Tuning a minibinder against a phage tail assembly chaperone

The surface this binder covers is part helix and part loop, with hydrophobic side chains lying among polar groups and exposed backbone. It belongs to a phage tail assembly chaperone from Clostridium, and the sequence here may be just one domain of that protein.

Target sequence: MTNALDLLLGNEELLQKPSKEFIVRRLSRGDVEFKLTLEAVTMNQFKHIQQMCTDKRGTVDAIGVQVMLLTYGVREFNNKLAENKDKLQDTFTKLGVANSEGLVQKVLLPGEISTIASEITDLSGFGG

The starting design is a helical minibinder of 77 residues: MELTREELRKEFRKYGREAKRFAKRHGSDEARQIAFSMTYLANSLENGLVDSEKQFKGYNEQFQDLLEQFEELVKEN

Predicted complex (target, then binder):
Amino acid sequence: MTNALDLLLGNEELLQKPSKEFIVRRLSRGDVEFKLTLEAVTMNQFKHIQQMCTDKRGTVDAIGVQVMLLTYGVREFNNKLAENKDKLQDTFTKLGVANSEGLVQKVLLPGEISTIASEITDLSGFGG
Amino acid sequence: MELTREELRKEFRKYGREAKRFAKRHGSDEARQIAFSMTYLANSLENGLVDSEKQFKGYNEQFQDLLEQFEELVKEN
């Protein structure tokens, strides 16, 4: 009889985070799709977002949450990934932004940010 | 009127769904933002991220503010 831990250890691909592709149609040109790779965020990332976006009164900056969700959950914008460091730094310089939060807000419209943030939340396994 | 933790979680989830349906039906970006906020706060409560009385009281106040915003949108449509 196989228990859940045996199944997990025998199938390590189950440890990979859920992901999906998302195409930003406004930024796509003909057959060239502006394609983003969305990934689930971890619980530690979720806690960090909460800490950064909650004021002392306990109210949450929902726009700030959305932007930070994209900085962790959009692979191409995630400055914590070693493979992205040089490309993102070059992009920040060329677009005149300081960080991934600035990049997200410069490149995407508020409705696009909201939609993508919802997709990342769904990938992360939250109900609703 | 302050809700208990269980009541508040249920209300956030309920109105997150209602605001999402309203946003889809009416093409409302404002309702979409309300839906996101309600759903996020419900997720936060469900995952144990609200562990101080001050933060919980803030969530209660934020629920009332979001509900008032949503009810105003419904009246306008």
């Amino acid at each position: 009889m196989t228990n859940a831990l045996d199944l997990l250890l025998g199938n390590e691909e189950l440890l990979q985070k859920p992901s999906k592709e998302f195409i930003v149609r406004r930024l796509s040109r003909g057959d060239v799709e502006f394609k983003l790779t969305l990934e689930a965020v971890t619980m530690n990332q979720f806690k960090h977002i909460q800490q950064m976006c909650t004021d002392k009164r306990g109210t949450v900056d929902a726009i700030g949450v959305q932007v930070m969700l994209l900085t962790y959950g959009v692979r191409e914008f995630n400055n914590k990934l070693a493979e992205n460091k040089d490309k993102l730094q070059d992009t920040f310089t060329k677009l005149g932004v300081a960080n991934s939060e600035g990049l997200v807000q410069k490149v995407l419209l508020p409705g696009e940010i909201s939609t993508i943030a919802s997709e990342i939340t769904d990938l992360s396994g939250f109900g609703g | 009127m302050e809700l208990t933790r269980e009541e508040l979680r249920k209300e956030f989830r309920k109105y997150g769904r209602e605001a999402k349906r309203f946003a889809k039906r009416h093409g409302s970006d404002e309702a979409r933002q309300i839906a996101f906020s309600m759903t996020y706060l419900a997720n936060s409560l469900e995952n144990g991220l609200v562990d101080s009385e001050k933060q919980f009281k803030g969530y209660n106040e934020q629920f009332q503010d979001l509900l008032e915003q949503f009810e105003e949108l419904v009246k306008e449509n």

Nothing here is measured in a lab: the structures and the effects on binding are all computed predictions. Each round makes one or more changes to the best design so far, called the reference.

At the start, the binder's second helix lays Phe36 and Tyr40 across a target patch that includes Phe46, Val60, Val65 and Leu69. Leu49, in the binder loop that follows, rests on target Phe46 and Lys47, and the third helix runs beside the target loop from Arg57 to Val60.

Round 1 changes Gln62 to Asn in the binder's third helix, and computed binding goes down. The glutamine lies against target Thr59 and hydrogen bonds to the backbone of Val60. Asparagine, one carbon shorter, bonds to the backbone of target Gly58 instead, and hydrogen bonds around target Gln50 shift or disappear. The longer reach seems to matter, and the starting design remains the reference.

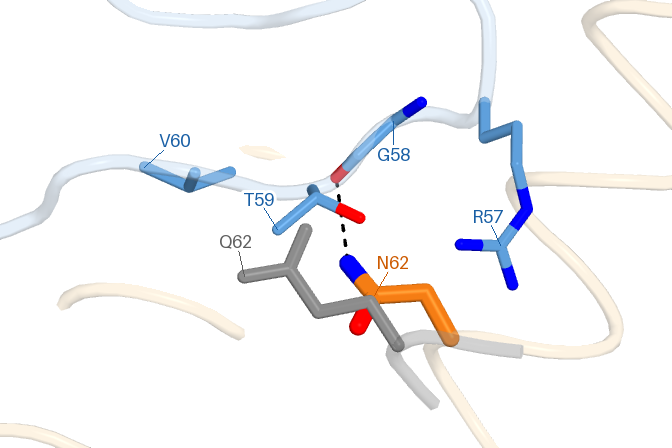
Binder Gln62 to Asn, with the old side chain in gray, the new one in orange, and target Arg57, Gly58, Thr59 and Val60 in blue. The close-ups each come from a single predicted structure, whose polar contacts are dashed; the text follows the consensus of the predictions, so the two can differ.

Round 2 tries Gln55 to Glu on the same helix, which is expected to reduce affinity. Glutamine sits against target Gly58, whereas glutamate only grazes Lys56, and binder Tyr40 loses its hydrogen bond to target Gln50. A charge without a firm partner may be costly here, and Gln55 stays.

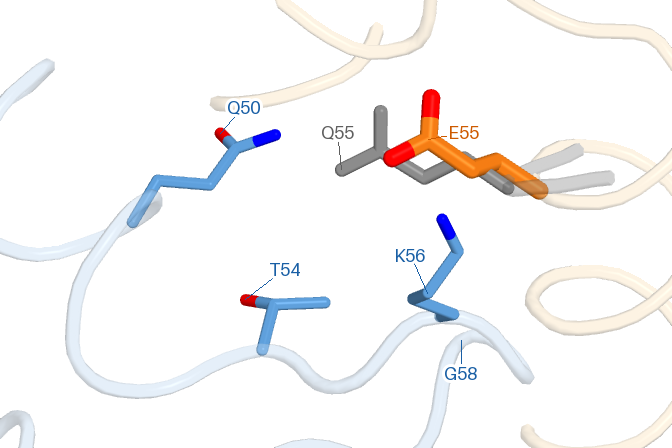
Binder Gln55 to Glu beside target Gln50, Thr54, Lys56 and Gly58.

Round 3 combines Gln33 to His and Asn47 to Glu in the second helix with Leu49 to Ala in the loop. Predicted binding is far weaker, so none is kept. In the reference, Gln33 hydrogen bonds to target Gln66, and Asn47 touches target Met43 and Phe126. The variant cannot be placed reliably, leaving its contacts unknown. Alanine may cover target Phe46 poorly, but any of the three changes could be responsible.

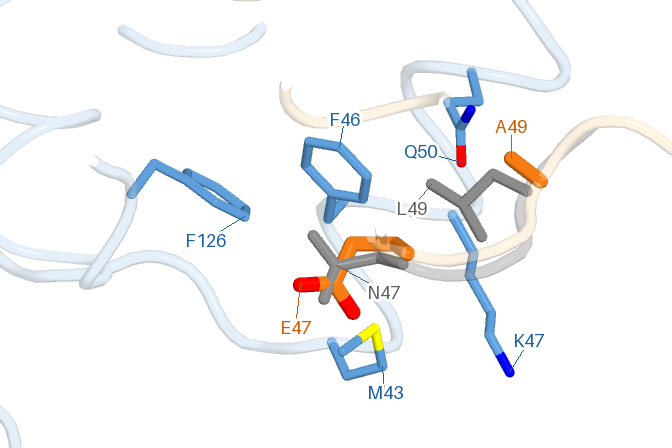
Binder Asn47 to Glu and Leu49 to Ala, with target Met43, Phe46, Lys47, Gln50 and Phe126.

In round 4, binder Ser37 to Trp and Leu49 to Tyr send computed binding sharply down. Ser37, on the second helix, only brushes target Ala62, while Leu49 meets target Phe46 and Lys47. Either aromatic replacement might be too bulky, though there is no dependable model of the complex to show it. Both are dropped.

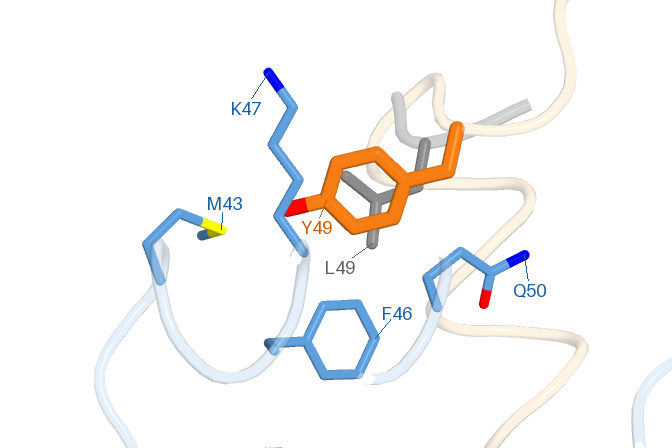
Binder Leu49 to Tyr near target Met43, Phe46, Lys47 and Gln50.

Round 5 changes the binder's Gly58 to Ala, in the third helix, and is expected to enhance affinity. Glycine hardly reaches the target loop, but the new methyl group settles against the target's own Gly58. Binder Leu49 also gains contact with target Gln50, while binder Gln62 leaves target Thr59. Alanine probably fills a small gap and may steady the helix too. This becomes the reference.

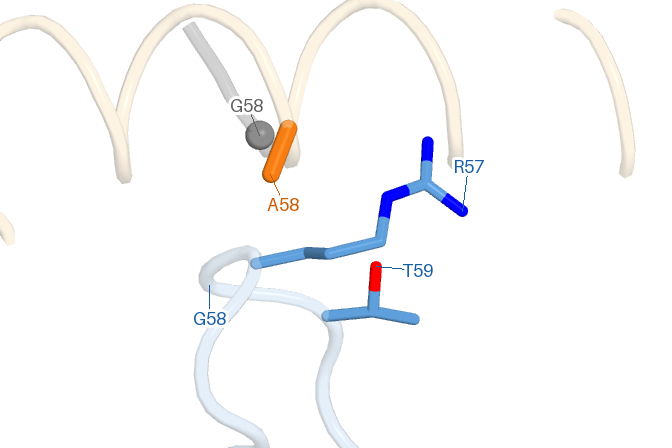
Binder Gly58 to Ala facing target Arg57, Gly58 and Thr59.

Round 6 pairs binder Leu49 to Phe with Gln62 to Thr, giving what is expected to be a much weaker binder. The changes replace the leucine lying on target Phe46, Lys47 and Gln50 and the glutamine bonded to target Val60. Threonine may be too short for that bond, but the new arrangement is too uncertain to read. The reference stands.

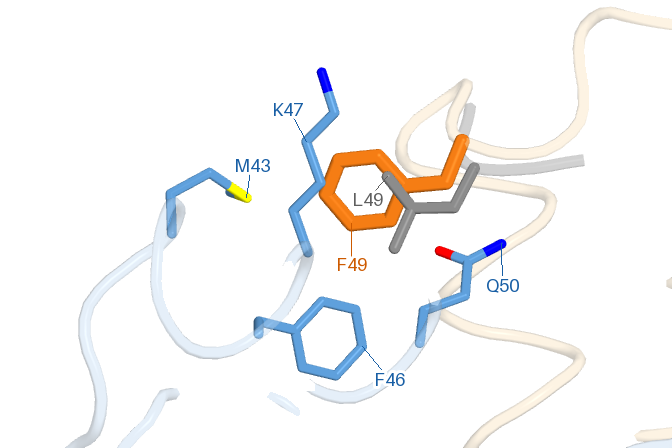
Binder Leu49 to Phe with target Met43, Phe46, Lys47 and Gln50.

Round 7 changes binder Gln33 to Phe, and predicted binding is about the same. The hydrogen bond to target Gln66 gives way to a ring resting on Ala62, Ile63 and Gln66. In this design it looks like an even trade, and Gln33 stays.

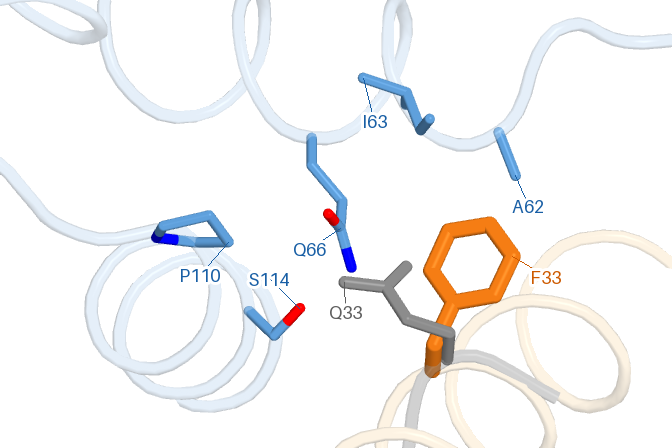
Binder Gln33 to Phe among target Ala62, Ile63, Gln66, Pro110 and Ser114.

Round 8 moves to the first helix with Arg17 to Ala, which leaves computed binding essentially level. Arginine only skims target Gly128, and alanine has no lasting contact, so there is probably little to lose. Binder Leu49 also slips off target Phe46 without evident cost. The change is not adopted.

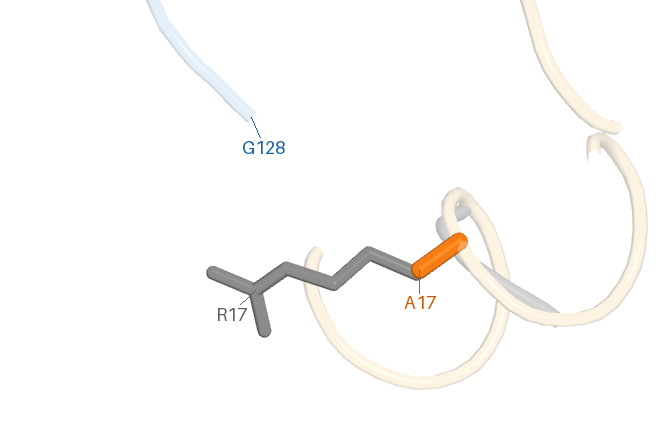
Binder Arg17 to Ala near target Gly128.

Round 9 makes a change in each binder helix: Phe12 to Leu, Asn43 to Ala and Lys54 to Gln. Computed binding goes up, and all three enter the reference. Their own contacts explain little: position 12 stays off the target, 43 still touches target Phe126, and 54 still bonds to the backbone of target Lys56 and leans on Arg57. Elsewhere, binder Arg13 gains a hydrogen bond to the backbone of target Phe126, and binder Gln62 settles against target Thr59 and Val60. The binder may be seating more closely, though no single change can take the credit.

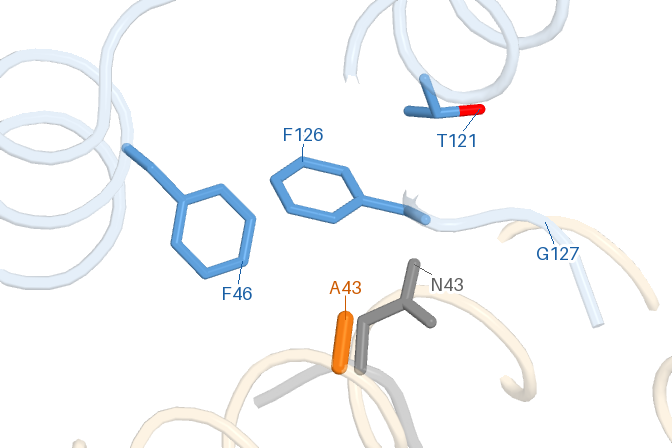
Binder Asn43 to Ala with target Phe46, Thr121, Phe126 and Gly127.

Round 10 brings Leu41 to Arg in the second helix and Leu49 to Glu in the loop, and is expected to reduce affinity greatly. Leu41 covers target Val60, and Leu49 covers target Phe46 and its neighbors. No trustworthy bound structure emerges, but placing charges against these greasy side chains is a plausible penalty. Both leucines stay.

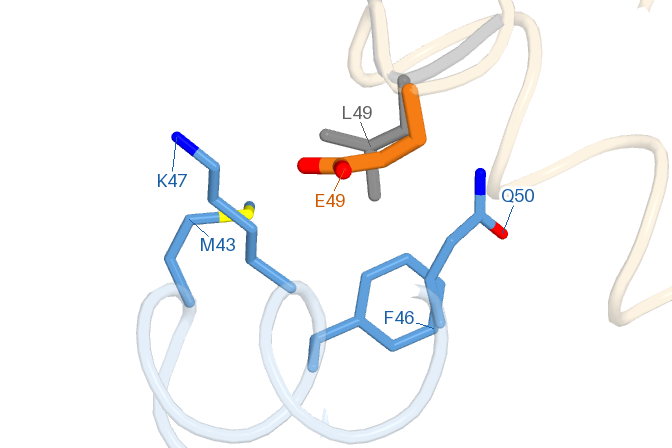
Binder Leu49 to Glu, laid onto the earlier design's pose, with target Met43, Phe46, Lys47 and Gln50.

Round 11 tries binder Leu41 to Phe with Gln55 to Met, and predicted binding is stronger. Phenylalanine keeps the contact with target Val60, perhaps covering it more fully. Methionine gives up target Gly58 and only lightly meets Gln50 and Thr54. Binder Gln62 adds a hydrogen bond to the backbone of target Gly58, keeping its bond to Val60 while losing the packing there. The two changes cannot be told apart, and both carry forward.

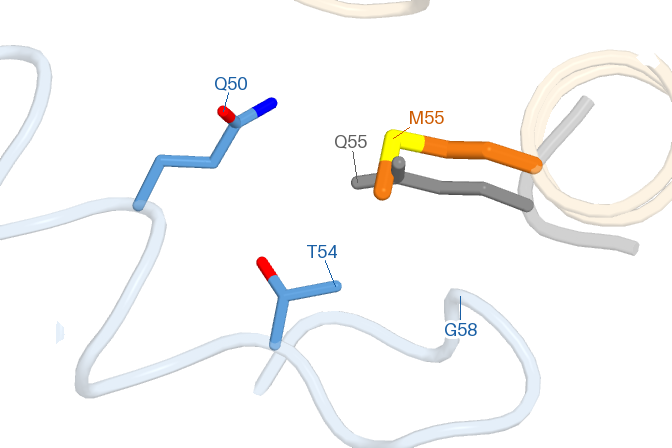
Binder Gln55 to Met beside target Gln50, Thr54 and Gly58.

With binder Arg13 to Asn and Gln62 to Asn in round 12, computed binding falls steeply. Arg13 bonds to the target backbone at Phe126 and Gly127, and Gln62 does so at Gly58 and Val60. Neither asparagine keeps those bonds, probably because both fall short. Binder Thr39 also loses target Gly127, and binder Gln54 its bond to target Lys56. The pair is discarded.

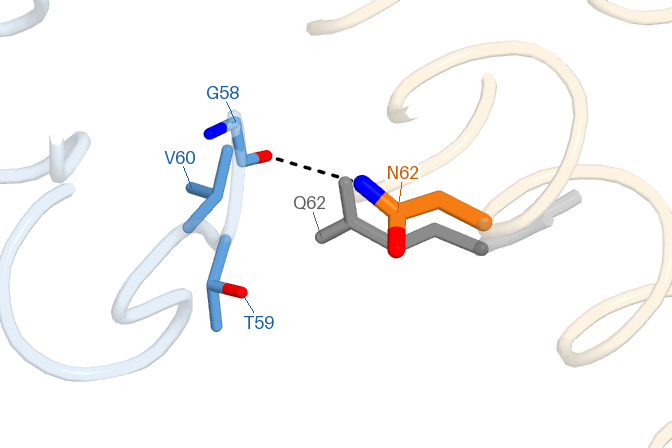
Binder Gln62 to Asn with target Gly58, Thr59 and Val60.

Round 13 changes binder Tyr40 to Leu, Ala43 to Tyr and Ala58 to Asp. The result is expected to be a far weaker binder and is set aside. Leucine holds target Phe46 and Val65 but misses Val60. The new tyrosine spreads from target Phe126 onto Met43 and Phe46, and aspartate adds hydrogen bonds to target Thr59. These gains may be outweighed by uncovering Val60, partly burying a charge, or losing the same Thr39 and Gln54 contacts as in round 12.

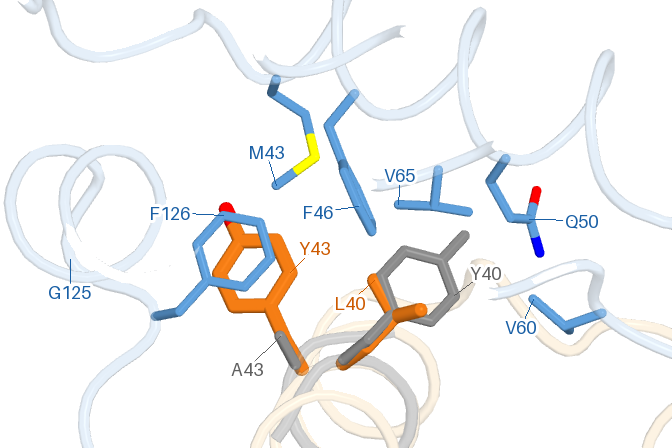
Binder Tyr40 to Leu and Ala43 to Tyr, with target residues including Met43, Phe46, Val60, Val65 and Phe126.

Round 14 applies Gln33 to Phe to the current reference, and predicted binding is weaker. The ring again trades the hydrogen bond to target Gln66 for contact with Ala62, Ile63 and Gln66. This time binder Gln54 also loses its bond to target Lys56, suggesting that the cost depends on the surrounding design. Gln33 is retained.

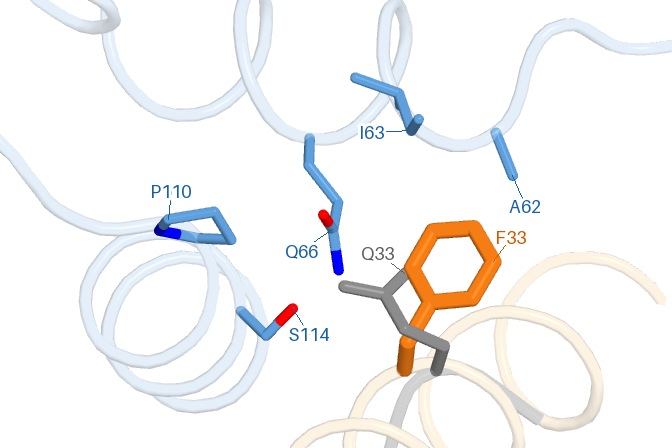
Binder Gln33 to Phe near target Ala62, Ile63, Gln66, Pro110 and Ser114.

Round 15 combines binder Arg32 to Val, Tyr40 to Val and Gln54 to Glu, and computed binding goes down. Position 32, on the second helix, still touches target Ser114. Val40 keeps target Phe46 and Val65 but, like leucine, misses Val60. Glu54 no longer bonds to target Lys56, and the backbone of binder Leu49 loses its bond to target Gln50. Any of these losses could contribute, and the reference holds.

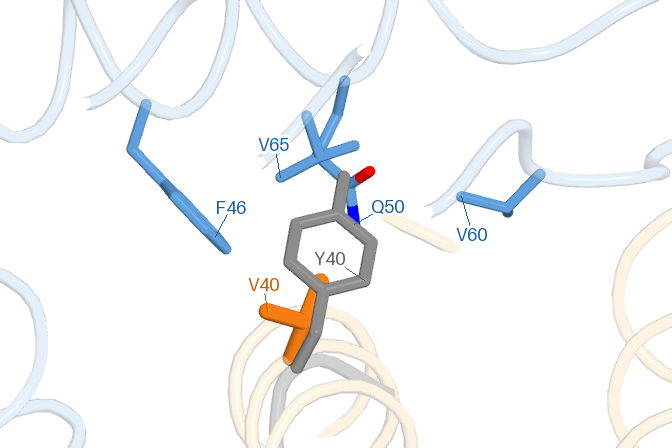
Binder Tyr40 to Val with target Phe46, Gln50, Val60 and Val65.

Round 16 changes Gln69 to Asp in the third helix, with no clear effect on expected affinity. Neither side chain has a persistent contact with the target, which likely explains the result. Gln69 stays.

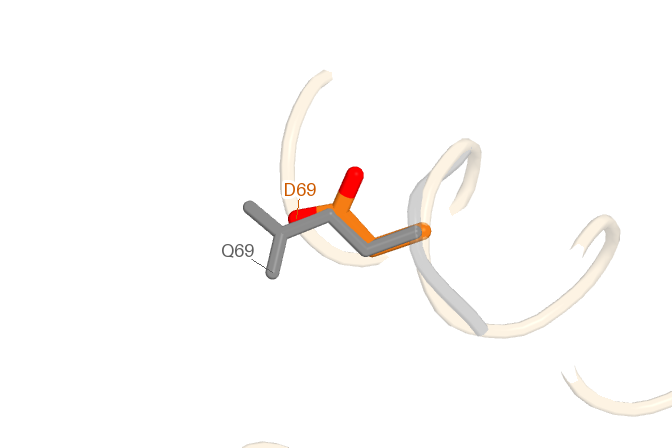
Binder Gln69 to Asp, with no target residue close enough to draw.

Round 17 pairs binder Gln33 to Phe with Glu71 to Arg, and is expected to reduce affinity. Position 71, on the third helix, has no steady hold on the target in either form, while Phe33 again swaps the bond to target Gln66 for packing. Round 14 suggests that phenylalanine alone could account for the drop. Neither change is kept.

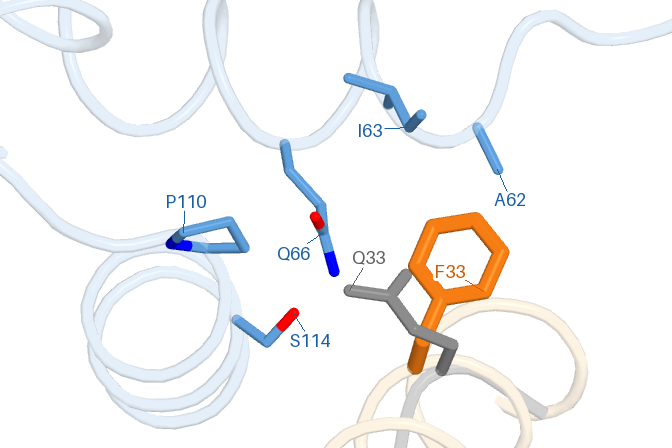
Binder Gln33 to Phe beside target Ala62, Ile63, Gln66, Pro110 and Ser114.

The best design overall comes from round 11, and its predicted binding is far stronger than that of the start. It carries Phe12 to Leu, Leu41 to Phe, Asn43 to Ala, Lys54 to Gln, Gln55 to Met and Gly58 to Ala.

Final sequence: MELTREELRKELRKYGREAKRFAKRHGSDEARQIAFSMTYFAASLENGLVDSEQMFKAYNEQFQDLLEQFEELVKEN

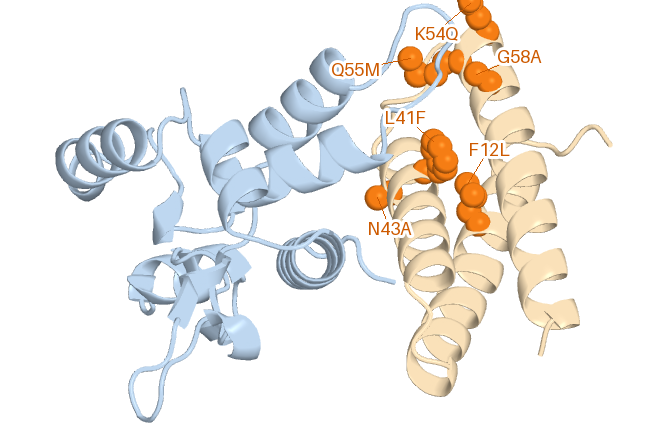
The whole final complex, with the target in pale blue, the binder in pale orange, and side chains that differ from the start as orange spheres.

Against this target, the predictions favor a hydrophobic center, with binder Phe36, Tyr40, Phe41 and Leu49 covering target Phe46, Val60, Val65 and Leu69. Phe36 is never varied, so its case rests on contacts alone. Around that center they favor long polar side chains: binder Arg13, Gln54 and Gln62 reach the backbone of the target's loops, and binder Gln33 meets target Gln66. Alanine suits binder position 58, where the target loop passes close.

The predictions argue against shortening binder Gln62, putting glutamate at 55, or using phenylalanine at 33 in the improved design. They also suggest caution about shrinking binder Tyr40 or Arg13, and especially about replacing Leu49, although those changes are only tried alongside others. Every variant without that leucine loses a reliable modelled complex and is predicted to bind far more weakly.